Q: What surface does this nanobody cover on its target, a Carnobacteriaceae superoxide dismutase or one domain of it?

The target sequence is MYQVVTLFGEYEPWWFFEDWKEEIVSFEQFDSFSEANQNYHEKYIKLIGDYENYVTKKHYLTAFWNEEEKRYCEDCEDDIQLFHSIMLLKEEKPMEINHQVGSV

The starting nanobody is EVQLVESGGGLVQPGGSLRLSCAASGFLSKKFKMSWVRQAPGKGLEWVAVILGEEGQVDYVDSVKGRFTISRDNAKKSLYLQMNSLRAEDTAVYYCARNKRGGYYESISAISVRGQGTLVTVSS

Predicted complex (target, then binder):
Amino acid sequence: MYQVVTLFGEYEPWWFFEDWKEEIVSFEQFDSFSEANQNYHEKYIKLIGDYENYVTKKHYLTAFWNEEEKRYCEDCEDDIQLFHSIMLLKEEKPMEINHQVGSV
Amino acid sequence: EVQLVESGGGLVQPGGSLRLSCAASGFLSKKFKMSWVRQAPGKGLEWVAVILGEEGQVDYVDSVKGRFTISRDNAKKSLYLQMNSLRAEDTAVYYCARNKRGGYYESISAISVRGQGTLVTVSS
Repeated sequence: MYQVVTLFGEYEPWWFFEDWKEEIVSFEQFDSFSEANQNYHEKYIKLIGDYENYVTKKHYLTAFWNEEEKRYCEDCEDDIQLFHSIMLLKEEKPMEINHQVGSV
Repeated sequence: EVQLVESGGGLVQPGGSLRLSCAASGFLSKKFKMSWVRQAPGKGLEWVAVILGEEGQVDYVDSVKGRFTISRDNAKKSLYLQMNSLRAEDTAVYYCARNKRGGYYESISAISVRGQGTLVTVSS
């Protein structure tokens, strides 16, 4: 099973903290990689048009942001950058495209 | 206000190791990300590594992965960079930095405070 996941929150998508699913906005499952990849690409293209900044890691984990979209954090007395993210996952984990030794 | 002071730089041969330290004074919440950035001679600042405040997870620029290790001790308000297998291209002034919460960590514009730097020279 492949998943295309969108997220919104204070962290980029690639950290996978124990509570990372709390930032999920949408969660879609696919039996085939081809369908999941198409869905991911469609979302990617839409977000590219809406956001000035983005970074992709591990091929399918992308964070998008506009610098002005922040939330005040009273505990840290600072504004926090908010990210909109998309991921393509296999079995809810990042896909390994590169088979180099030592990768997680 | 926080102040950051780096130490541990020096001259080392290729393949050698150095450990950089950074001492923070003043207020530093453990919720802030901390980074090392560097400036090679004649070049701009380059992000090297980040460590998350509460979670302790790390990331590195590709050119140093597997060679450098960032760590922090929140109780001592200290940040460290262990640099192994040093190369000539690692020659730079290294800066300890506190990140803004409001920015992407690989961006130099996400640095809110940095120290004066410590010089690392890697030369045969």

A: It covers an aromatic loop bearing Tyr11, Trp14, Trp15 and Phe17, neighbouring strands that include Lys57 and Asp79, and a short helical stretch. Structures and binding effects alike are computed, not measured. Numbering is sequential along each chain, with no antibody scheme.

Q: Is Lys30→Asp + Gln57→Gly a better binder than the start, worse, or equivalent?

A: Better, by prediction, and both mutations carry forward. Position 30 in CDR1 makes no steady contact either way. In CDR2, Gln57 lies against target Trp15 and Phe17 and hydrogen-bonds to Trp15's backbone, whereas glycine only grazes them. Elsewhere, binder Glu55 gains packing on target Tyr11, and binder Arg101 loses its salt bridge to target Glu10. These contacts don't readily explain the gain.

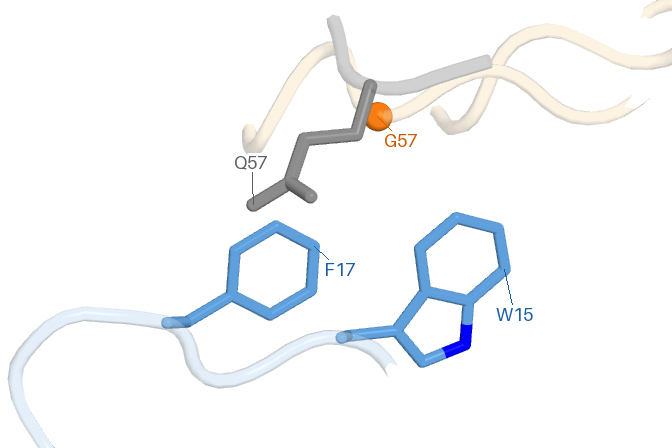
Gln57→Gly, with the old side chain gray, the new residue orange, and target Trp15 and Phe17 blue. Only one of the repeated predictions is pictured each time, with dashes for its possible hydrogen bonds; the discussion ignores those that don't recur across predictions.

Q: Should Gly102→Ser + Ser107→Asp be avoided?

A: No, it greatly boosts predicted binding and becomes the best design so far. In CDR3, Ser102 keeps glycine's backbone hydrogen bond to target Asp79 and adds packing against Asp79 and Lys70. Binder position 107, previously without steady contact, now brushes target Trp65. The snugger fit may help, but this mutant cannot divide the credit.

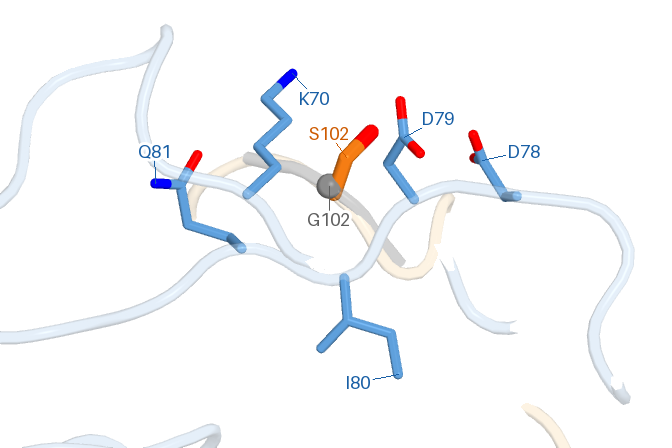
Gly102→Ser beside target Lys70 and Asp79.

Q: Does binding drop with Tyr104→Ser + Tyr105→Val?

A: Yes, it is predicted to drop sharply. Tyr104 rests against target Glu12, Trp14, Val55, Trp65 and Phe83. Binder Tyr105 meets target Glu12, Trp14 and Trp15, hydrogen-bonding to Trp14. The mutant cannot be placed reliably, probably because small side chains cannot cover what two broad rings do.

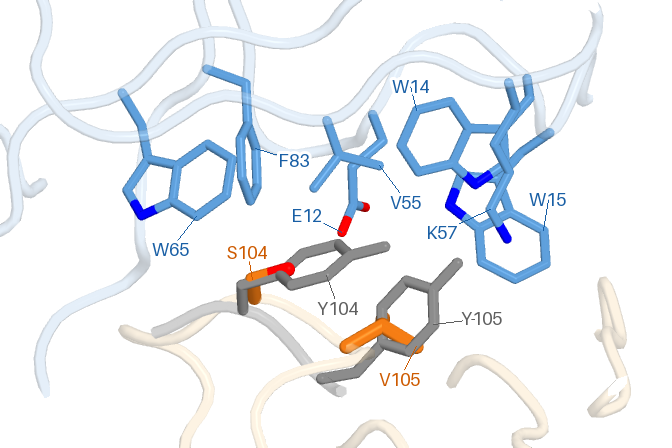
Tyr104→Ser + Tyr105→Val among target Trp14, Trp15, Trp65 and Phe83.

Q: Can Gly103→Ala + Tyr105→Phe be regarded as beneficial?

A: No, it is modelled as highly detrimental, with no dependable bound structure. Phenylalanine keeps Tyr105's ring but lacks its hydroxyl. Alanine adds a methyl where Gly103's backbone hydrogen-bonds to target Gln81, possibly straining the loop. Either could be responsible.

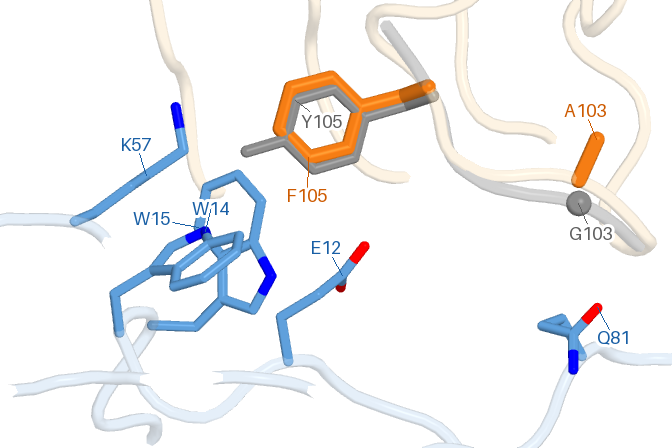
Gly103→Ala + Tyr105→Phe near target Trp14, Trp15 and Gln81.

Q: Relative to the best design so far, would Glu106→Asp raise or lower binding?

A: It is expected to lower it greatly. Glu106 forms a salt bridge with target Lys57, and the mutant's placement is uncertain. Aspartate has the same charge but is one carbon shorter, which suggests that reach matters here.

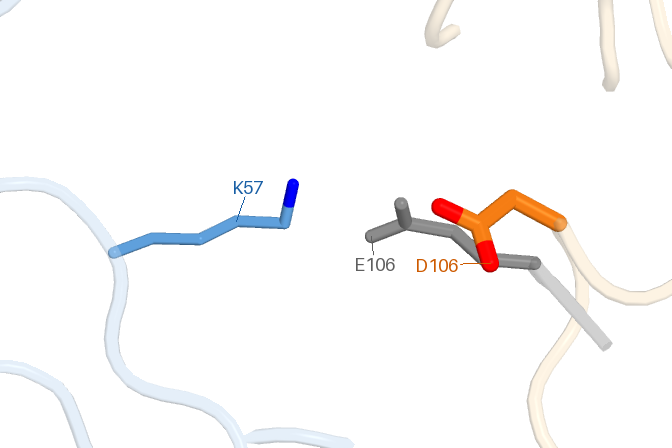
Glu106→Asp beside target Lys57.

Q: Is Glu55→Lys + Glu106→Trp better, worse, or equivalent?

A: Far worse in the predictions, which yield no convincing complex. Lysine reverses the charge where Glu55 lies against target Tyr11 and Phe17, and tryptophan cannot form the salt bridge to target Lys57. Both may contribute.

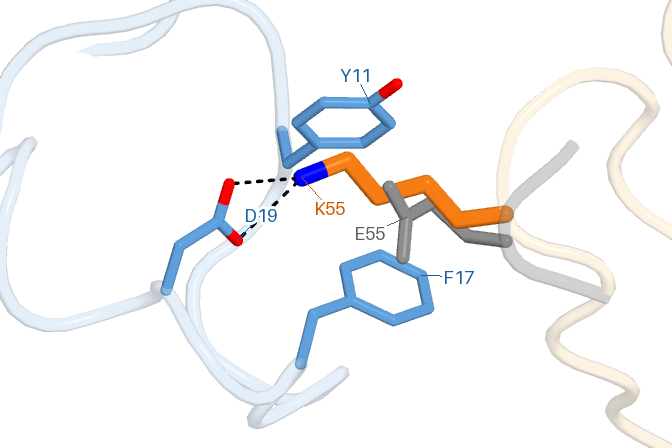
Glu55→Lys near target Tyr11, Phe17 and Asp19.

Q: Should Arg101→Met + Glu106→Trp be avoided?

A: Yes, computed binding falls steeply. Methionine retains Arg101's packing on target Cys76 and Ile80 and adds Asp78, with backbone hydrogen bonding shifting from Gln81 to Asp78. Binder Trp106 leans on target Trp14, Val55 and Lys57, and CDR1 gains contacts too. The extra packing seemingly cannot replace the salt bridge, though losing arginine may also hurt.

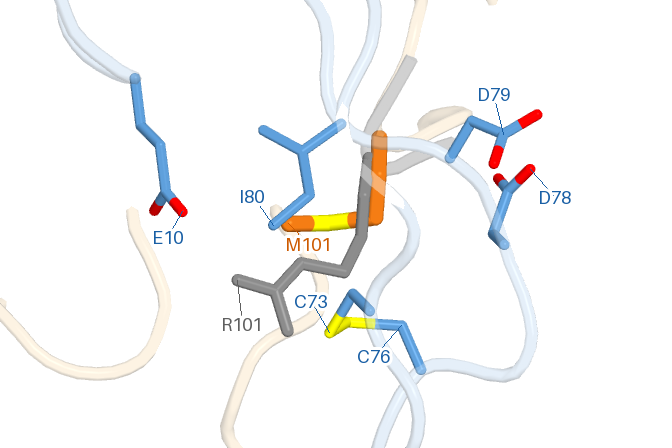
Arg101→Met among target Cys76, Asp78 and Ile80.

Q: Judge Glu55→Tyr: does binding drop?

A: Yes, modelled binding drops a long way. Tyrosine stays against target Phe17 and hydrogen-bonds to Asp19, but loses glutamate's contact with Tyr11. That contact or the negative charge may matter more than the new bond.

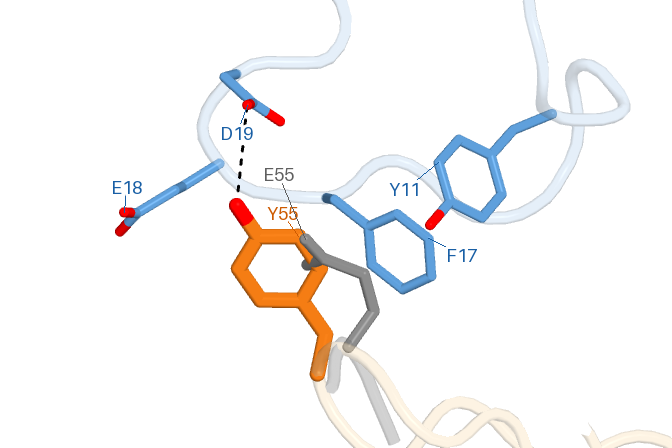
Glu55→Tyr beside target Tyr11, Phe17 and Asp19.

Q: Can Gly57→Tyr + Tyr105→Met be counted as beneficial?

A: No, it is predicted to be very harmful, and the binding arrangement is unresolved. Tyrosine may crowd target Trp15, which Gly57 only skims. Methionine offers the target's tryptophans neither the ring nor the hydroxyl of binder Tyr105.

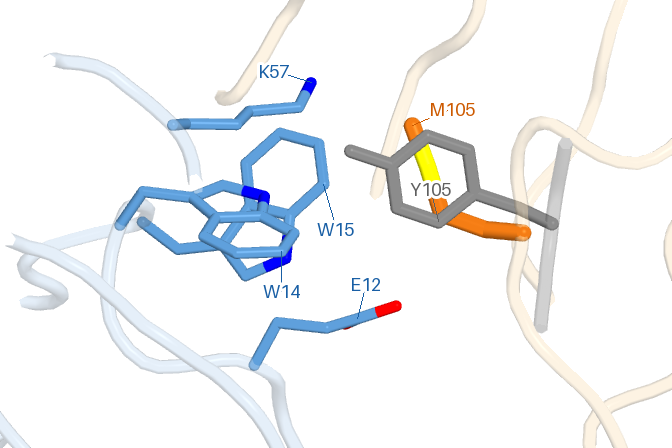
Tyr105→Met near target Glu12, Trp14 and Trp15.

Q: Would Gly57→Ala + Ser102→Gly raise or lower binding?

A: Lower it, according to the prediction. Alanine sits more fully against target Trp15 and Phe17. Binder Gly102 makes backbone hydrogen bonds to target Lys70 and Asp79 but loses serine's packing on them. Either change could account for the decline.

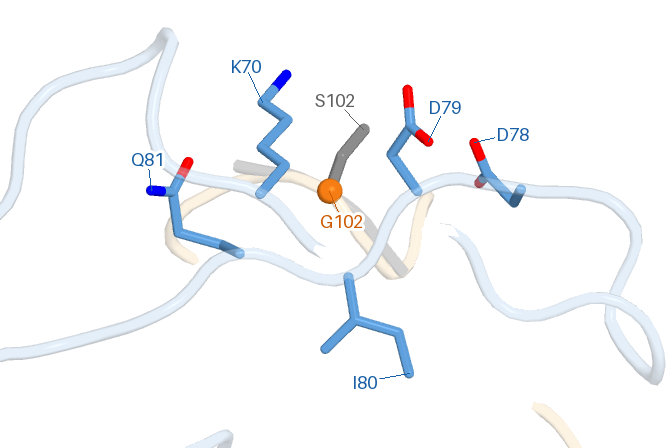
Ser102→Gly beside target Lys70 and Asp79.

Q: How does Asp59→Leu + Ser102→Tyr compare: better, worse, or equivalent?

A: It is a far worse predicted binder, with no trustworthy placement. Asp59 in CDR2 touches target Trp15 and forms a salt bridge with target Lys57, a pairing leucine cannot make. Tyrosine may also be too large for serine's space.

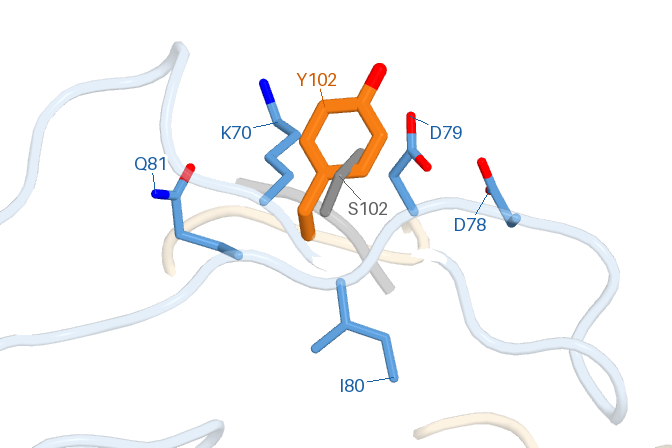
Ser102→Tyr near target Lys70, Asp79 and Gln81.

Q: Should Ser102→Gly alone be avoided?

A: Yes, predicted binding drops. The backbone still hydrogen-bonds to target Asp79 and gains a bond to Lys70, but the packing on both disappears. This isolates a benefit from serine, probably through that packing, and suggests its loss also hurts the mutant containing Gly57→Ala.

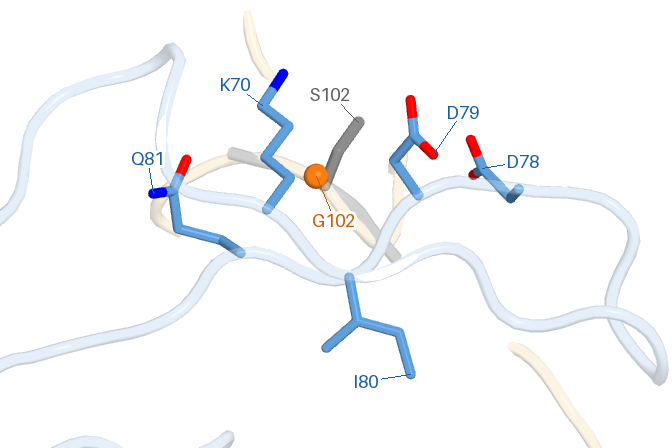
Ser102→Gly with target Lys70 and Asp78 through Gln81.

Q: Does binding drop with Asp59→Ser + Tyr105→Arg?

A: Yes, the computed drop is large, and no reliable complex emerges. Serine removes a negative charge beside target Lys57, while arginine replaces an aromatic ring with a positive charge nearby. Both plausibly suit this patch poorly.

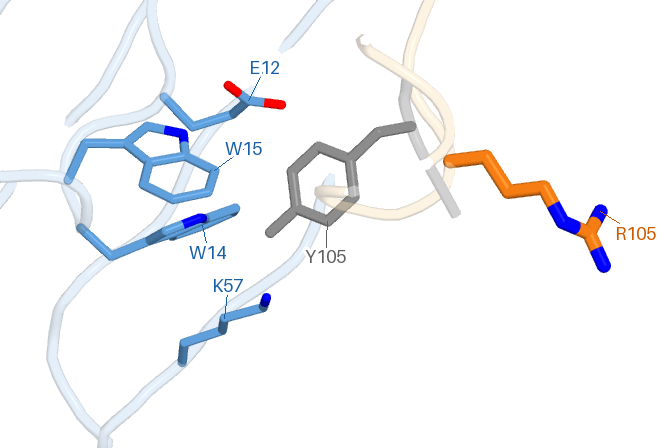
Tyr105→Arg among target Trp14, Trp15 and Lys57.

Q: Is Glu55→Met + Asp59→Tyr beneficial?

A: No, it is predicted to be strongly detrimental, leaving the new contacts uncertain. Two acidic side chains bordering the target's aromatic loop become neutral and more hydrophobic. Losing Asp59's salt bridge is a plausible cause, though not an isolated one.

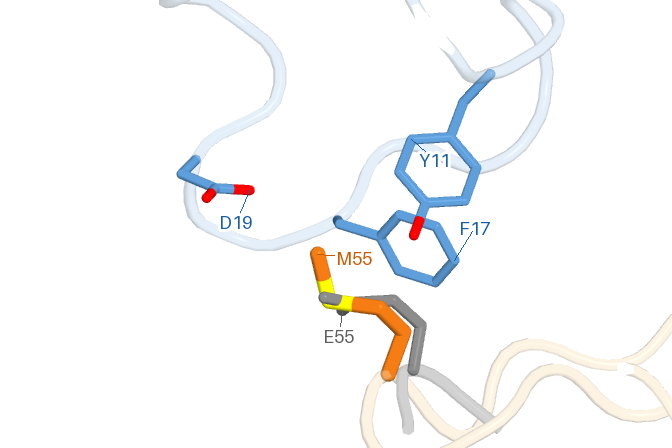
Glu55→Met near target Tyr11 and Phe17.

Q: Would Lys33→Tyr raise or lower binding?

A: It is expected to raise it, and this becomes the best design so far. Lys33 in CDR1 has no steady contact, and tyrosine only brushes target Tyr11. Binder Lys31 gains packing on target Asp75, and binder Ser102 a backbone hydrogen bond with target Lys70. The benefit may therefore be indirect, through how the loops settle.

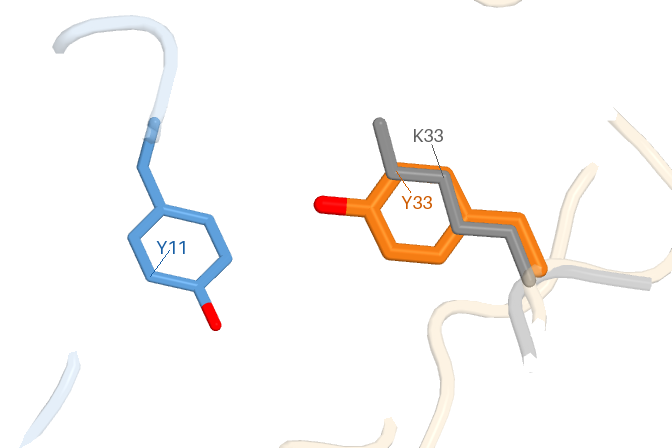
Lys33→Tyr beside target Tyr11.

Q: Is Arg101→Pro + Ser102→Gly better, worse, or equivalent?

A: Far worse by prediction, without a credible bound structure. Arg101 rests on target Ile80 and pairs backbones with Gln81, while binder Ser102 engages target Lys70 and Asp79. Proline restricts the backbone and lacks an amide hydrogen, so it may disrupt this pairing, compounding the loss of serine.

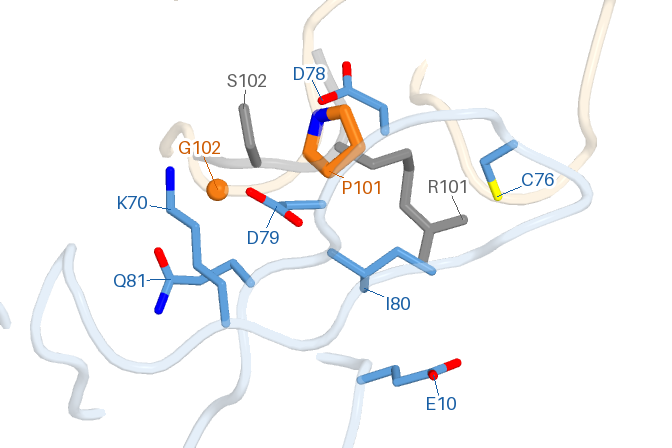
Arg101→Pro + Ser102→Gly near target Lys70, Asp79, Ile80 and Gln81.

Q: Which design ranks highest overall?

A: The one carrying Lys30→Asp + Lys33→Tyr + Gln57→Gly + Gly102→Ser + Ser107→Asp. It is predicted to bind far better than the start, with a confidently modelled interface.

Its sequence is EVQLVESGGGLVQPGGSLRLSCAASGFLSDKFYMSWVRQAPGKGLEWVAVILGEEGGVDYVDSVKGRFTISRDNAKKSLYLQMNSLRAEDTAVYYCARNKRSGYYEDISAISVRGQGTLVTVSS

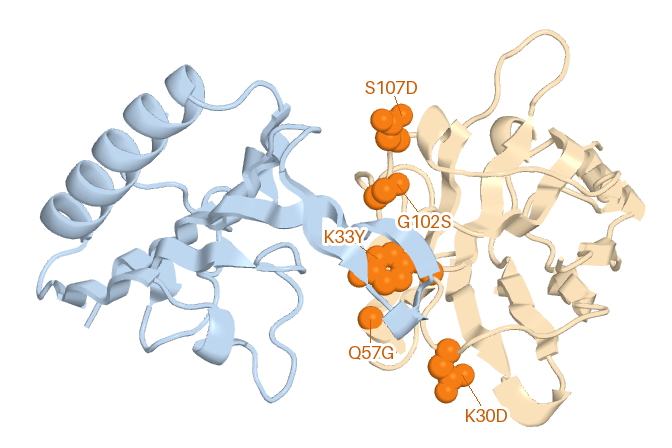
The whole final complex, with the target pale blue, the binder pale orange, and side chains differing from the start as orange spheres.

Q: What does this target want from a binder?

A: The predictions favor tyrosines at binder positions 104 and 105 against the surface around target Trp14, and binder Asp59 and Glu106 paired with target Lys57. Of these, only Glu106 is changed alone, and it appears to need its full length. They also favor binder Glu55 against target Tyr11 and Phe17, and binder Arg101 and a small Ser102 pairing backbones with the target strand. At the binder's rim, Tyr33 is preferred to lysine.

Avoid shortening Glu106, putting tyrosine at 55, or stripping Ser102 to glycine. Paired mutations also caution against bulk at binder positions 57 and 102, proline at 101, and replacing Asp59, Gly103, Tyr104 or Tyr105. Extra contacts alone do not ensure better predicted binding.